User: The target is a GCN5-related N-acetyltransferase from Bacillota.

Target sequence: MNKGLGAPHFFTNRLYIRPIEWKDIDDFFNVCSQREVTQYLTFNPHEYLSDTHRVIENMMRAYSMGQSVNFAIVLKSTNHLIGSASLTFNYVNRSAEVGYLLDAKYWNQGYMSEAIQALIEVAFNYYRVEFLYAKHIVENIASQKIIEKMHFKKIRVQEQSYIKNQHIYSIVEYILPKDVYFMNKK

Starting nanobody, numbered sequentially along the chain: QVKLQQSGGGLVQPGGSLRLSCAASESITTEYVWGWYRQAPGNQRELVATINSKGYTAYADSVKGRFTISRDNAKNTVYLQMNNLEPGDTAVYYCNLFAMVRRSSTKDYWGQGTQVTVSS

Here is the predicted structure of the unmutated complex.
């Protein structure tokens, strides 16, 4: 069968980032069950461990099909998963969309920026993509700040394009060309 | 300092075609990204198309299949071929270049804009 994309293990100052594994299910459930974490994401808080099991099962399947890779964001000091990040690939134009979430306990401490910066470099250097996409619900200011800090360029605002729990949201879409990222680092 | 000279806009009937050009005043390094953006009155500027130095492209969904971005490295020029134009394509179109240029800390360059009007 397809050998998949490969999924590297990598480190930052405070984080160990590796492919998500079944052993992560309890920590991942604790993150995904938080209302504030899921508030601006495409799913509602997990209520049962079986909700999280199904998500991990889908992640494993998507990886085996070459569609995406999902990483555990592990805090070195505790060896616990505190969040996740993903790349979803589009092979037509050599691009990927970045997704991420973080335990609310660790917000505003630079962890997500630290993880996303490393993930971007893995996407460009390991997976050899040429463009990254990101998006967020307009009201998700925390995500906006991370995306802008990484030099993503706004594509558009898709007004009233997303419905969750009978609310209608606008989505901001961004692109990061590889060369823009690396030229801004210099 | 780099200047971007735009040309090729105008008035066209629905279903028609236009080609926009944008030339840089100086030779560009081997690493660059060209883009075309557009802005209609009352709207935010939006990305239409982009092309990198390796020739990979990305397009807004609203223009896929109708617009083609290309470049000519020898002329330091980017093009936007716009086919099957619709009234919704009416906007000011801006070329954008992101590149390292000697003697400048600025990497992000914009053309002055070119009006495209699609009218019945």
């Amino acid at each position: 069968m397809n050998k998949g994309l490969g999924a590297p293990h990598f480190f930052t100052n405070r984080l160990y980032i590796r492919p998500i594994e079944w052993k992560d299910i309890d920590d991942f459930f604790n993150v995904c069950s938080q209302r504030e974490v899921t508030q601006y994401l495409t799913f509602n808080p997990h209520e049962y461990l079986s909700d999280t099991h199904r998500v991990i099962e889908n992640m494993m399947r998507a990886y085996s099909m070459g569609q995406s890779v999902n990483f555990a964001i592990v805090l070195k000091s505790t060896n616990h998963l505190i969040g996740s990040a993903s790349l979803t690939f589009n092979y037509v134009n050599r691009s990927a969309e970045v997704g991420y979430l973080l335990d609310a306990k660790y917000w505003n401490q630079g962890y997500m920026s630290e993880a996303i910066q490393a993930l971007i470099e893995v996407a460009f250097n390991y997976y050899r993509v040429e463009f990254l996409y990101a998006k967020h619900i307009v009201e998700n200011i925390a995500s906006q700040k991370i995306i802008e800090k990484m030099h993503f360029k706004k594509i558009r605002v898709q007004e009233q394009s997303y419905i969750k729990n009978q609310h209608i949201y606008s989505i901001v879409e961004y692109i990061l060309p590889k060369d823009v990222y690396f030229m801004n680092k210099k | 300092q780099v200047k971007l000279q735009q040309s090729g806009g105008g008035l066209v009937q629905p279903g028609g075609s236009l080609r926009l050009s944008c030339a840089a005043s100086e030779s560009i390094t081997t690493e660059y990204v060209w883009g075309w953006y557009r802005q209609a009155p009352g709207n935010q500027r939006e990305l239409v198309a982009t092309i990198n130095s390796k020739g990979y492209t990305a397009y807004a969904d609203s223009v896929k299949g109708r617009f083609t971005i290309s470049r000519d490295n020898a002329k330091n020029t980017v093009y936007l071929q716009m086919n099957n134009l619709e009234p919704g394509d009416t906007a000011v179109y801006y070329c954008n270049l992101f590149a390292m240029v000697r003697r400048s800390s600025t990497k992000d360059y914009w053309g002055q804009g070119t009006q495209v009007t699609v009218s019945s």

Expert: Every structure and outcome here is a computed prediction of the interface, not a laboratory measurement.

User: The binder's Y32, in CDR1, only grazes target D179 and M183. Does Y32->K tend to improve or spoil binding?

Expert: It tends to spoil predicted binding. No reliable pose emerges, which the tyrosine's faint contacts do little to explain. The starting design remains the parent.

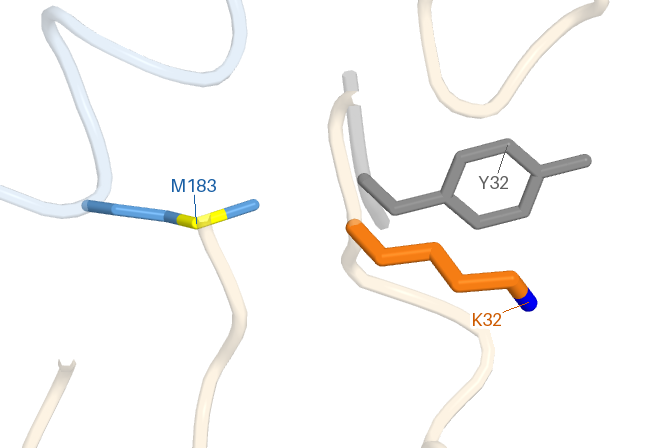
Y32->K near target M183, with the old side chain gray, the new one orange and target residues blue. Throughout, dashed lines are the polar contacts of just the one model drawn; the text goes by what most predictions agree on, which may be fewer bonds.

User: In CDR2, Y56 hydrogen-bonds to target R94 and rests against R94, E130 and F131. Does Y56->D improve binding, or is it a liability?

Expert: It's a large predicted liability, and is dropped. The binder has no convincing placement. Aspartate probably covers too little of F131 and brings negative charge near E130.

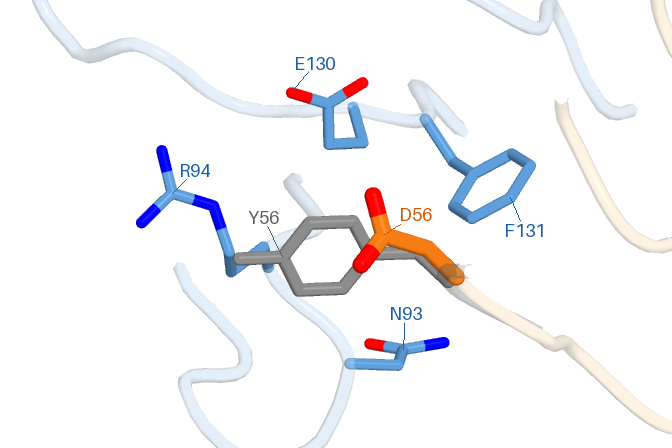
Y56->D laid onto the parent's pose, with target R94, E130 and F131.

User: Also in CDR2, N52 hydrogen-bonds to target E130, and A58 skims target N93, Y133 and I175. If we introduce N52->Q + Y56->K + A58->W, should we expect improvement?

Expert: Yes, improvement is expected, and this becomes the parent. Q52 meets target P177 and D179, bonding to the latter's backbone. K56 lies against target E130 and F131, while W58 covers F131, I155 and I175 and hydrogen-bonds to Y133. Binder S53 gains a bond to D179, and binder K54 loses its salt bridge to E130. Fuller hydrophobic coverage plausibly helps, but no single replacement can take the credit.

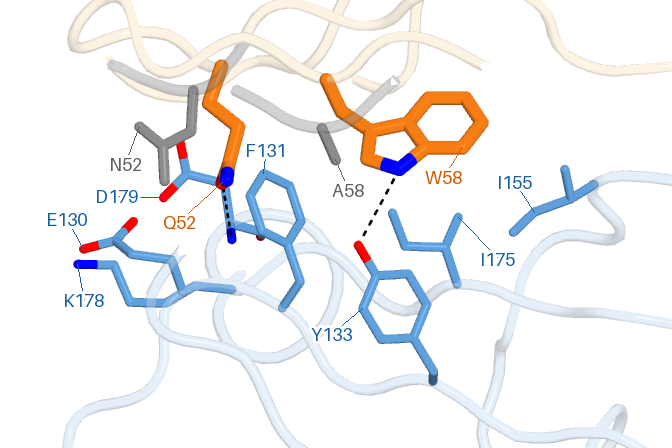
A58->W and N52->Q with target F131, Y133, I155, I175 and D179.

User: E31, in CDR1, touches target M183 and forms a salt bridge with target K186. Would E31->G be a gain or a loss?

Expert: A predicted gain, so it is carried forward. G31 hardly reaches M183, but binder T106 now contacts M183 and hydrogen-bonds to target N184. Removing the side chain may let the loops settle against this helix, outweighing the lost bridge.

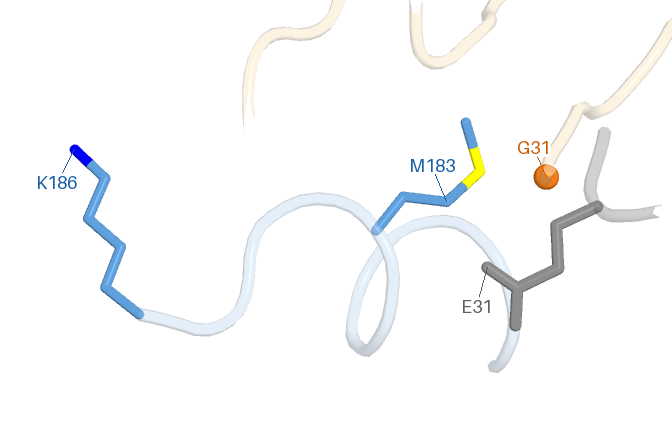
E31->G beside target M183 and K186.

User: D108, in CDR3, makes a salt bridge with target K153. What's the binding outcome of D108->N?

Expert: A predicted reduction, so D108 stays. Asparagine only brushes K153. Since the two side chains are similar in size, the missing charge is the likely cause.

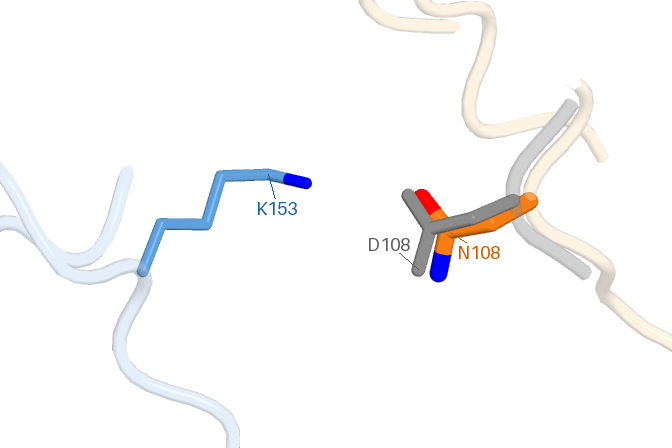
D108->N beside target K153.

User: V33, in CDR1, sits against target D179 and V180. Does V33->N tend to help or spoil binding?

Expert: It spoils predicted binding badly, and the parent stands. The binder adopts a different pose, with N33 against target M65. A polar amide probably suits the greasy surface of V180 poorly.

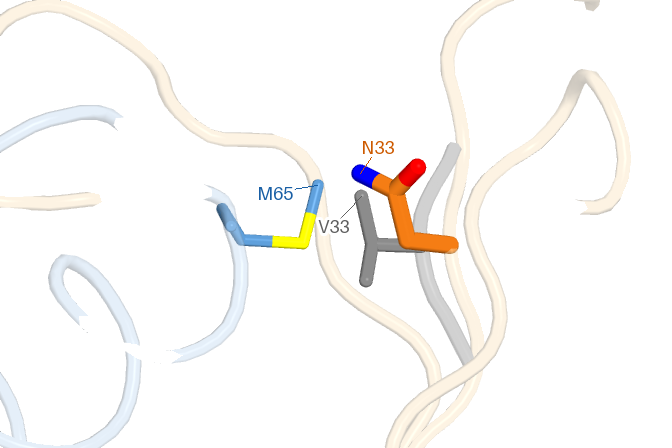
V33->N with target M65, the old binder laid onto the new pose.

User: W58 covers target F131, I155 and I175 and hydrogen-bonds to Y133. Is W58->F an improvement or a liability?

Expert: A severe liability in the prediction, leaving no dependable pose, so W58 stays. Phenylalanine is smaller and lacks the ring NH, suggesting that aromatic character alone is not enough here.

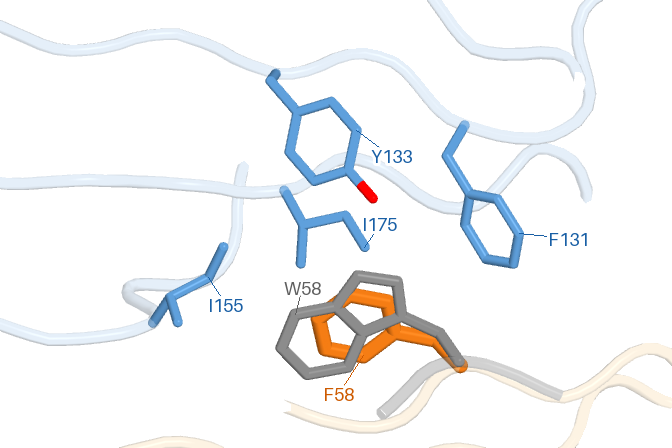
W58->F with target F131, Y133, I155 and I175.

User: F98, in CDR3, nestles against target K153, V180, M183 and N184. With F98->R, should we expect a better binder?

Expert: No, expect a steep decline, and the parent is kept. The complex cannot be placed with confidence. Arginine presumably brings charge into a partly hydrophobic site, beside the already positive K153.

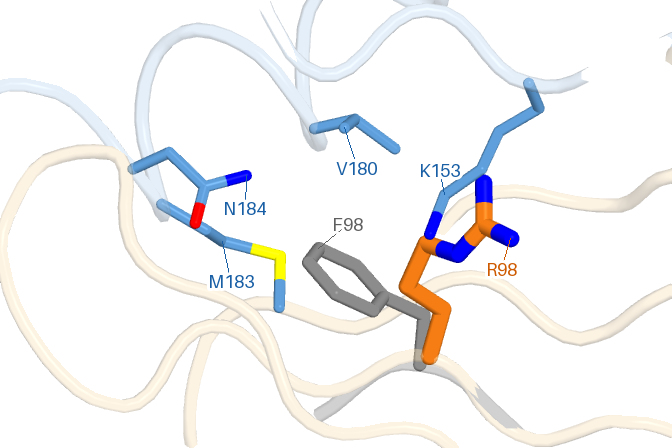
F98->R laid onto the parent's pose, with target K153, V180, M183 and N184.

User: In the current parent, Y32 still only grazes target D179 and M183. Would Y32->K be a gain or a loss here?

Expert: A predicted gain, and it joins the parent. K32 scarcely touches M183, while binder Q52 adds a hydrogen bond to the backbone of target E130. The lysine's own contacts don't explain the result. The same replacement hurt in the first round, so its effect evidently depends on the rest of the binder.

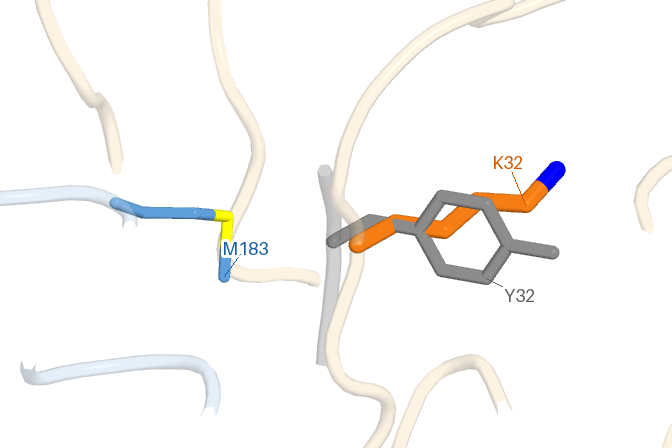
Y32->K near target M183.

User: G31 is barely in contact with target M183. Q52 bonds to the backbone of target E130, K178 and D179, and F98 still lies against K153 and the target helix. What's the outcome of G31->V + Q52->L + F98->A?

Expert: A large predicted reduction, so none is kept. V31 reaches target D179 and M183. L52 touches target F131 and P177 but cannot make the amide's hydrogen bonds, and A98 gives up nearly all the ring's contacts. Binder S53 and T106 also lose bonds to D179 and N184, respectively. These losses probably add up, though their shares cannot be separated.

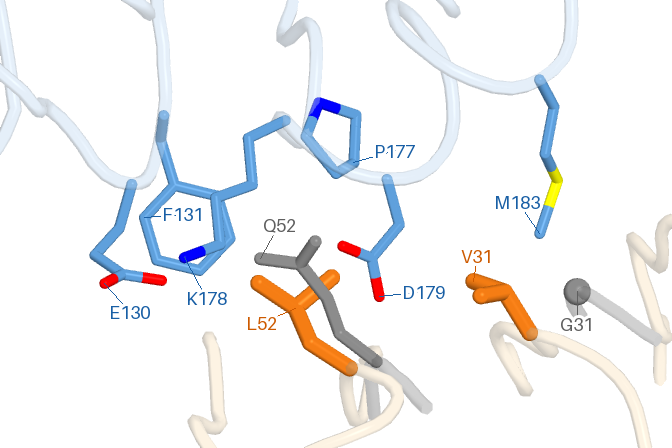
Q52->L and G31->V with target E130, F131, P177, K178, D179 and M183.

User: Back at W58, with its hydrophobic contacts and bond to target Y133, does W58->H tend to improve or spoil binding?

Expert: It tends to spoil modelled binding, so tryptophan remains. H58 keeps the Y133 bond and touches target F131, Y133 and I175, but no longer I155. Histidine's milder decline than phenylalanine's suggests that the hydrogen bond matters, and that the larger ring adds useful coverage.

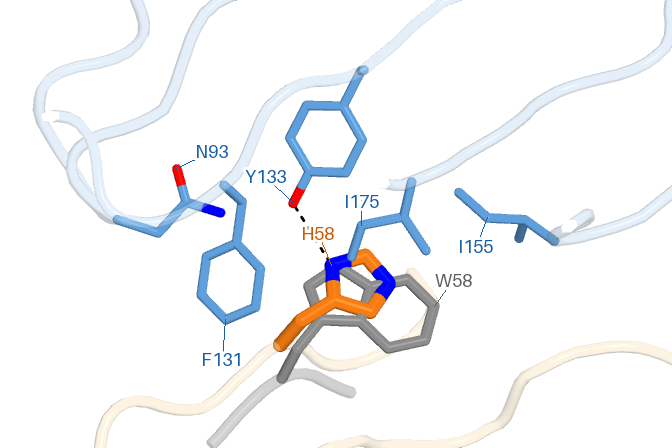
W58->H with target F131, Y133, I155 and I175.

User: F98 contacts target K153, V180, M183 and N184. Does F98->Y improve binding, or is it a liability?

Expert: It improves predicted binding and gives a new parent. Y98 retains the contacts with K153, V180 and M183 and hydrogen-bonds to N184. The hydroxyl likely satisfies the site's polar edge while the ring preserves the fit.

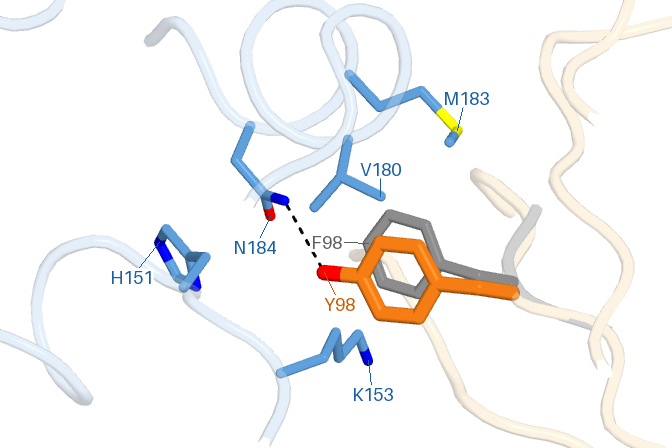
F98->Y with target K153, V180, M183 and N184.

User: Q52 touches target P177 and D179 and bonds to the backbone of E130, K178 and D179. Should we expect improvement from Q52->D?

Expert: No, expect a sharp decline, so Q52 stays. D52 loses those bonds and sits against the like-charged target D179. Aspartate is shorter and cannot donate hydrogen bonds, which probably compounds the repulsion.

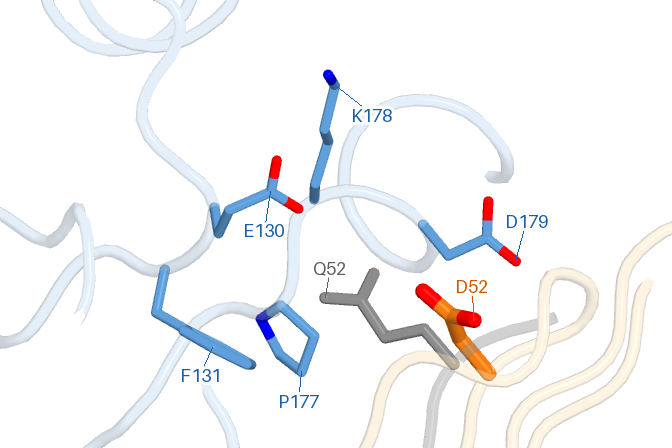
Q52->D with target E130, P177, K178 and D179.

User: Y98 rests on target K153, V180 and M183 and bonds to N184. Would Y98->W be a gain or a loss?

Expert: A heavy predicted loss, so Y98 is retained. W98 touches the same residues without the N184 bond. Phenylalanine also lacked that bond and was tolerated, so the bulkier ring may fit poorly too.

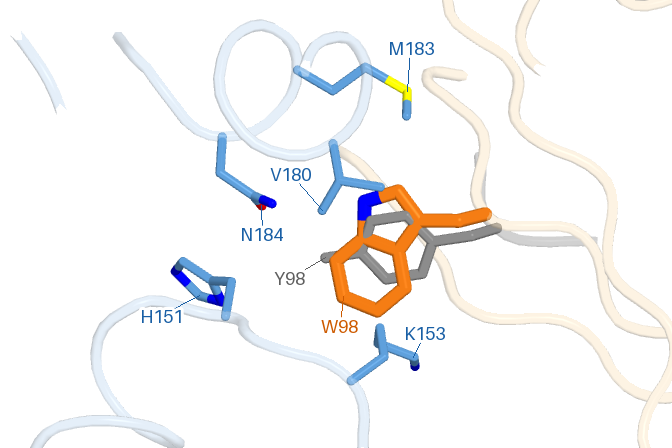
Y98->W with target K153, V180, M183 and N184.

User: K54 skims target D179, K56 lies against target E130 and F131, and M100, in CDR3, touches target M183. What's the outcome of K54->R + K56->F + M100->K?

Expert: A predicted reduction, leaving the parent unchanged. R54 forms a salt bridge with target E130 but approaches the positive K178. F56 adds contact with target R94, and K100 still touches M183. Binder W58 loses its contact and bond with target Y133. That loss may outweigh the additions, though no replacement can be singled out.

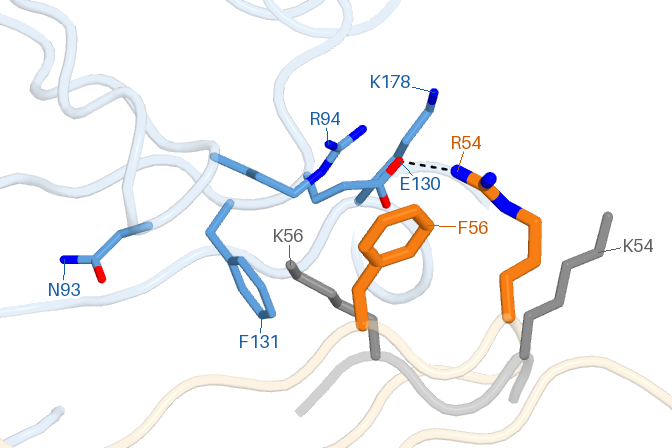
K56->F and K54->R with target R94, E130, F131 and K178.

User: Which design comes out best, and what does this target want?

Expert: The best carries E31->G + Y32->K + N52->Q + Y56->K + A58->W + F98->Y. It is predicted to bind far better than the start, with a confidently modelled interface.

Its sequence: QVKLQQSGGGLVQPGGSLRLSCAASESITTGKVWGWYRQAPGNQRELVATIQSKGKTWYADSVKGRFTISRDNAKNTVYLQMNNLEPGDTAVYYCNLYAMVRRSSTKDYWGQGTQVTVSS

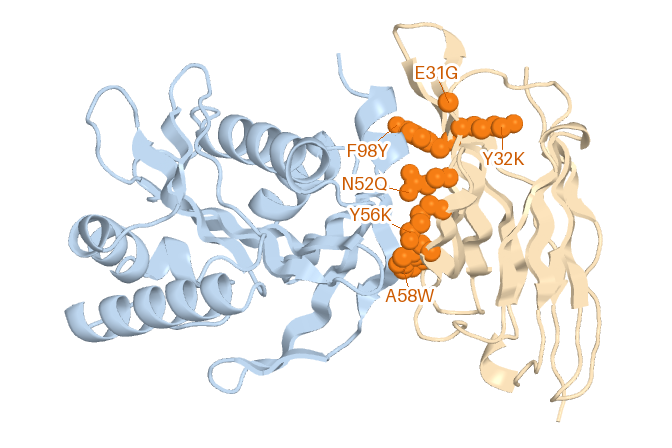
The final complex, with the target pale blue, the binder pale orange and side chains that differ from the start as orange spheres.

The predictions favor a binder spanning the target's strands and neighboring helix. On the strands, binder position 58 wants tryptophan, covering F131, I155 and I175 and bonding to Y133. Binder D108 supplies an acid for target K153, and framework L47 pairs backbone to backbone with target I155.

At the helix, they favor a compact hydrophobic side chain at binder position 33 against target V180, and tyrosine at 98 to cover V180 and M183 and bond to N184. Glutamine suits 52, reaching the target backbone at E130, K178 and D179. Glycine is favored at 31, and lysine at 32 only in the later setting.

They argue against aspartate at 52 or 56 near the target's acids, a polar amide at 33, smaller rings at 58, arginine or tryptophan at 98, and removing the charge at 108.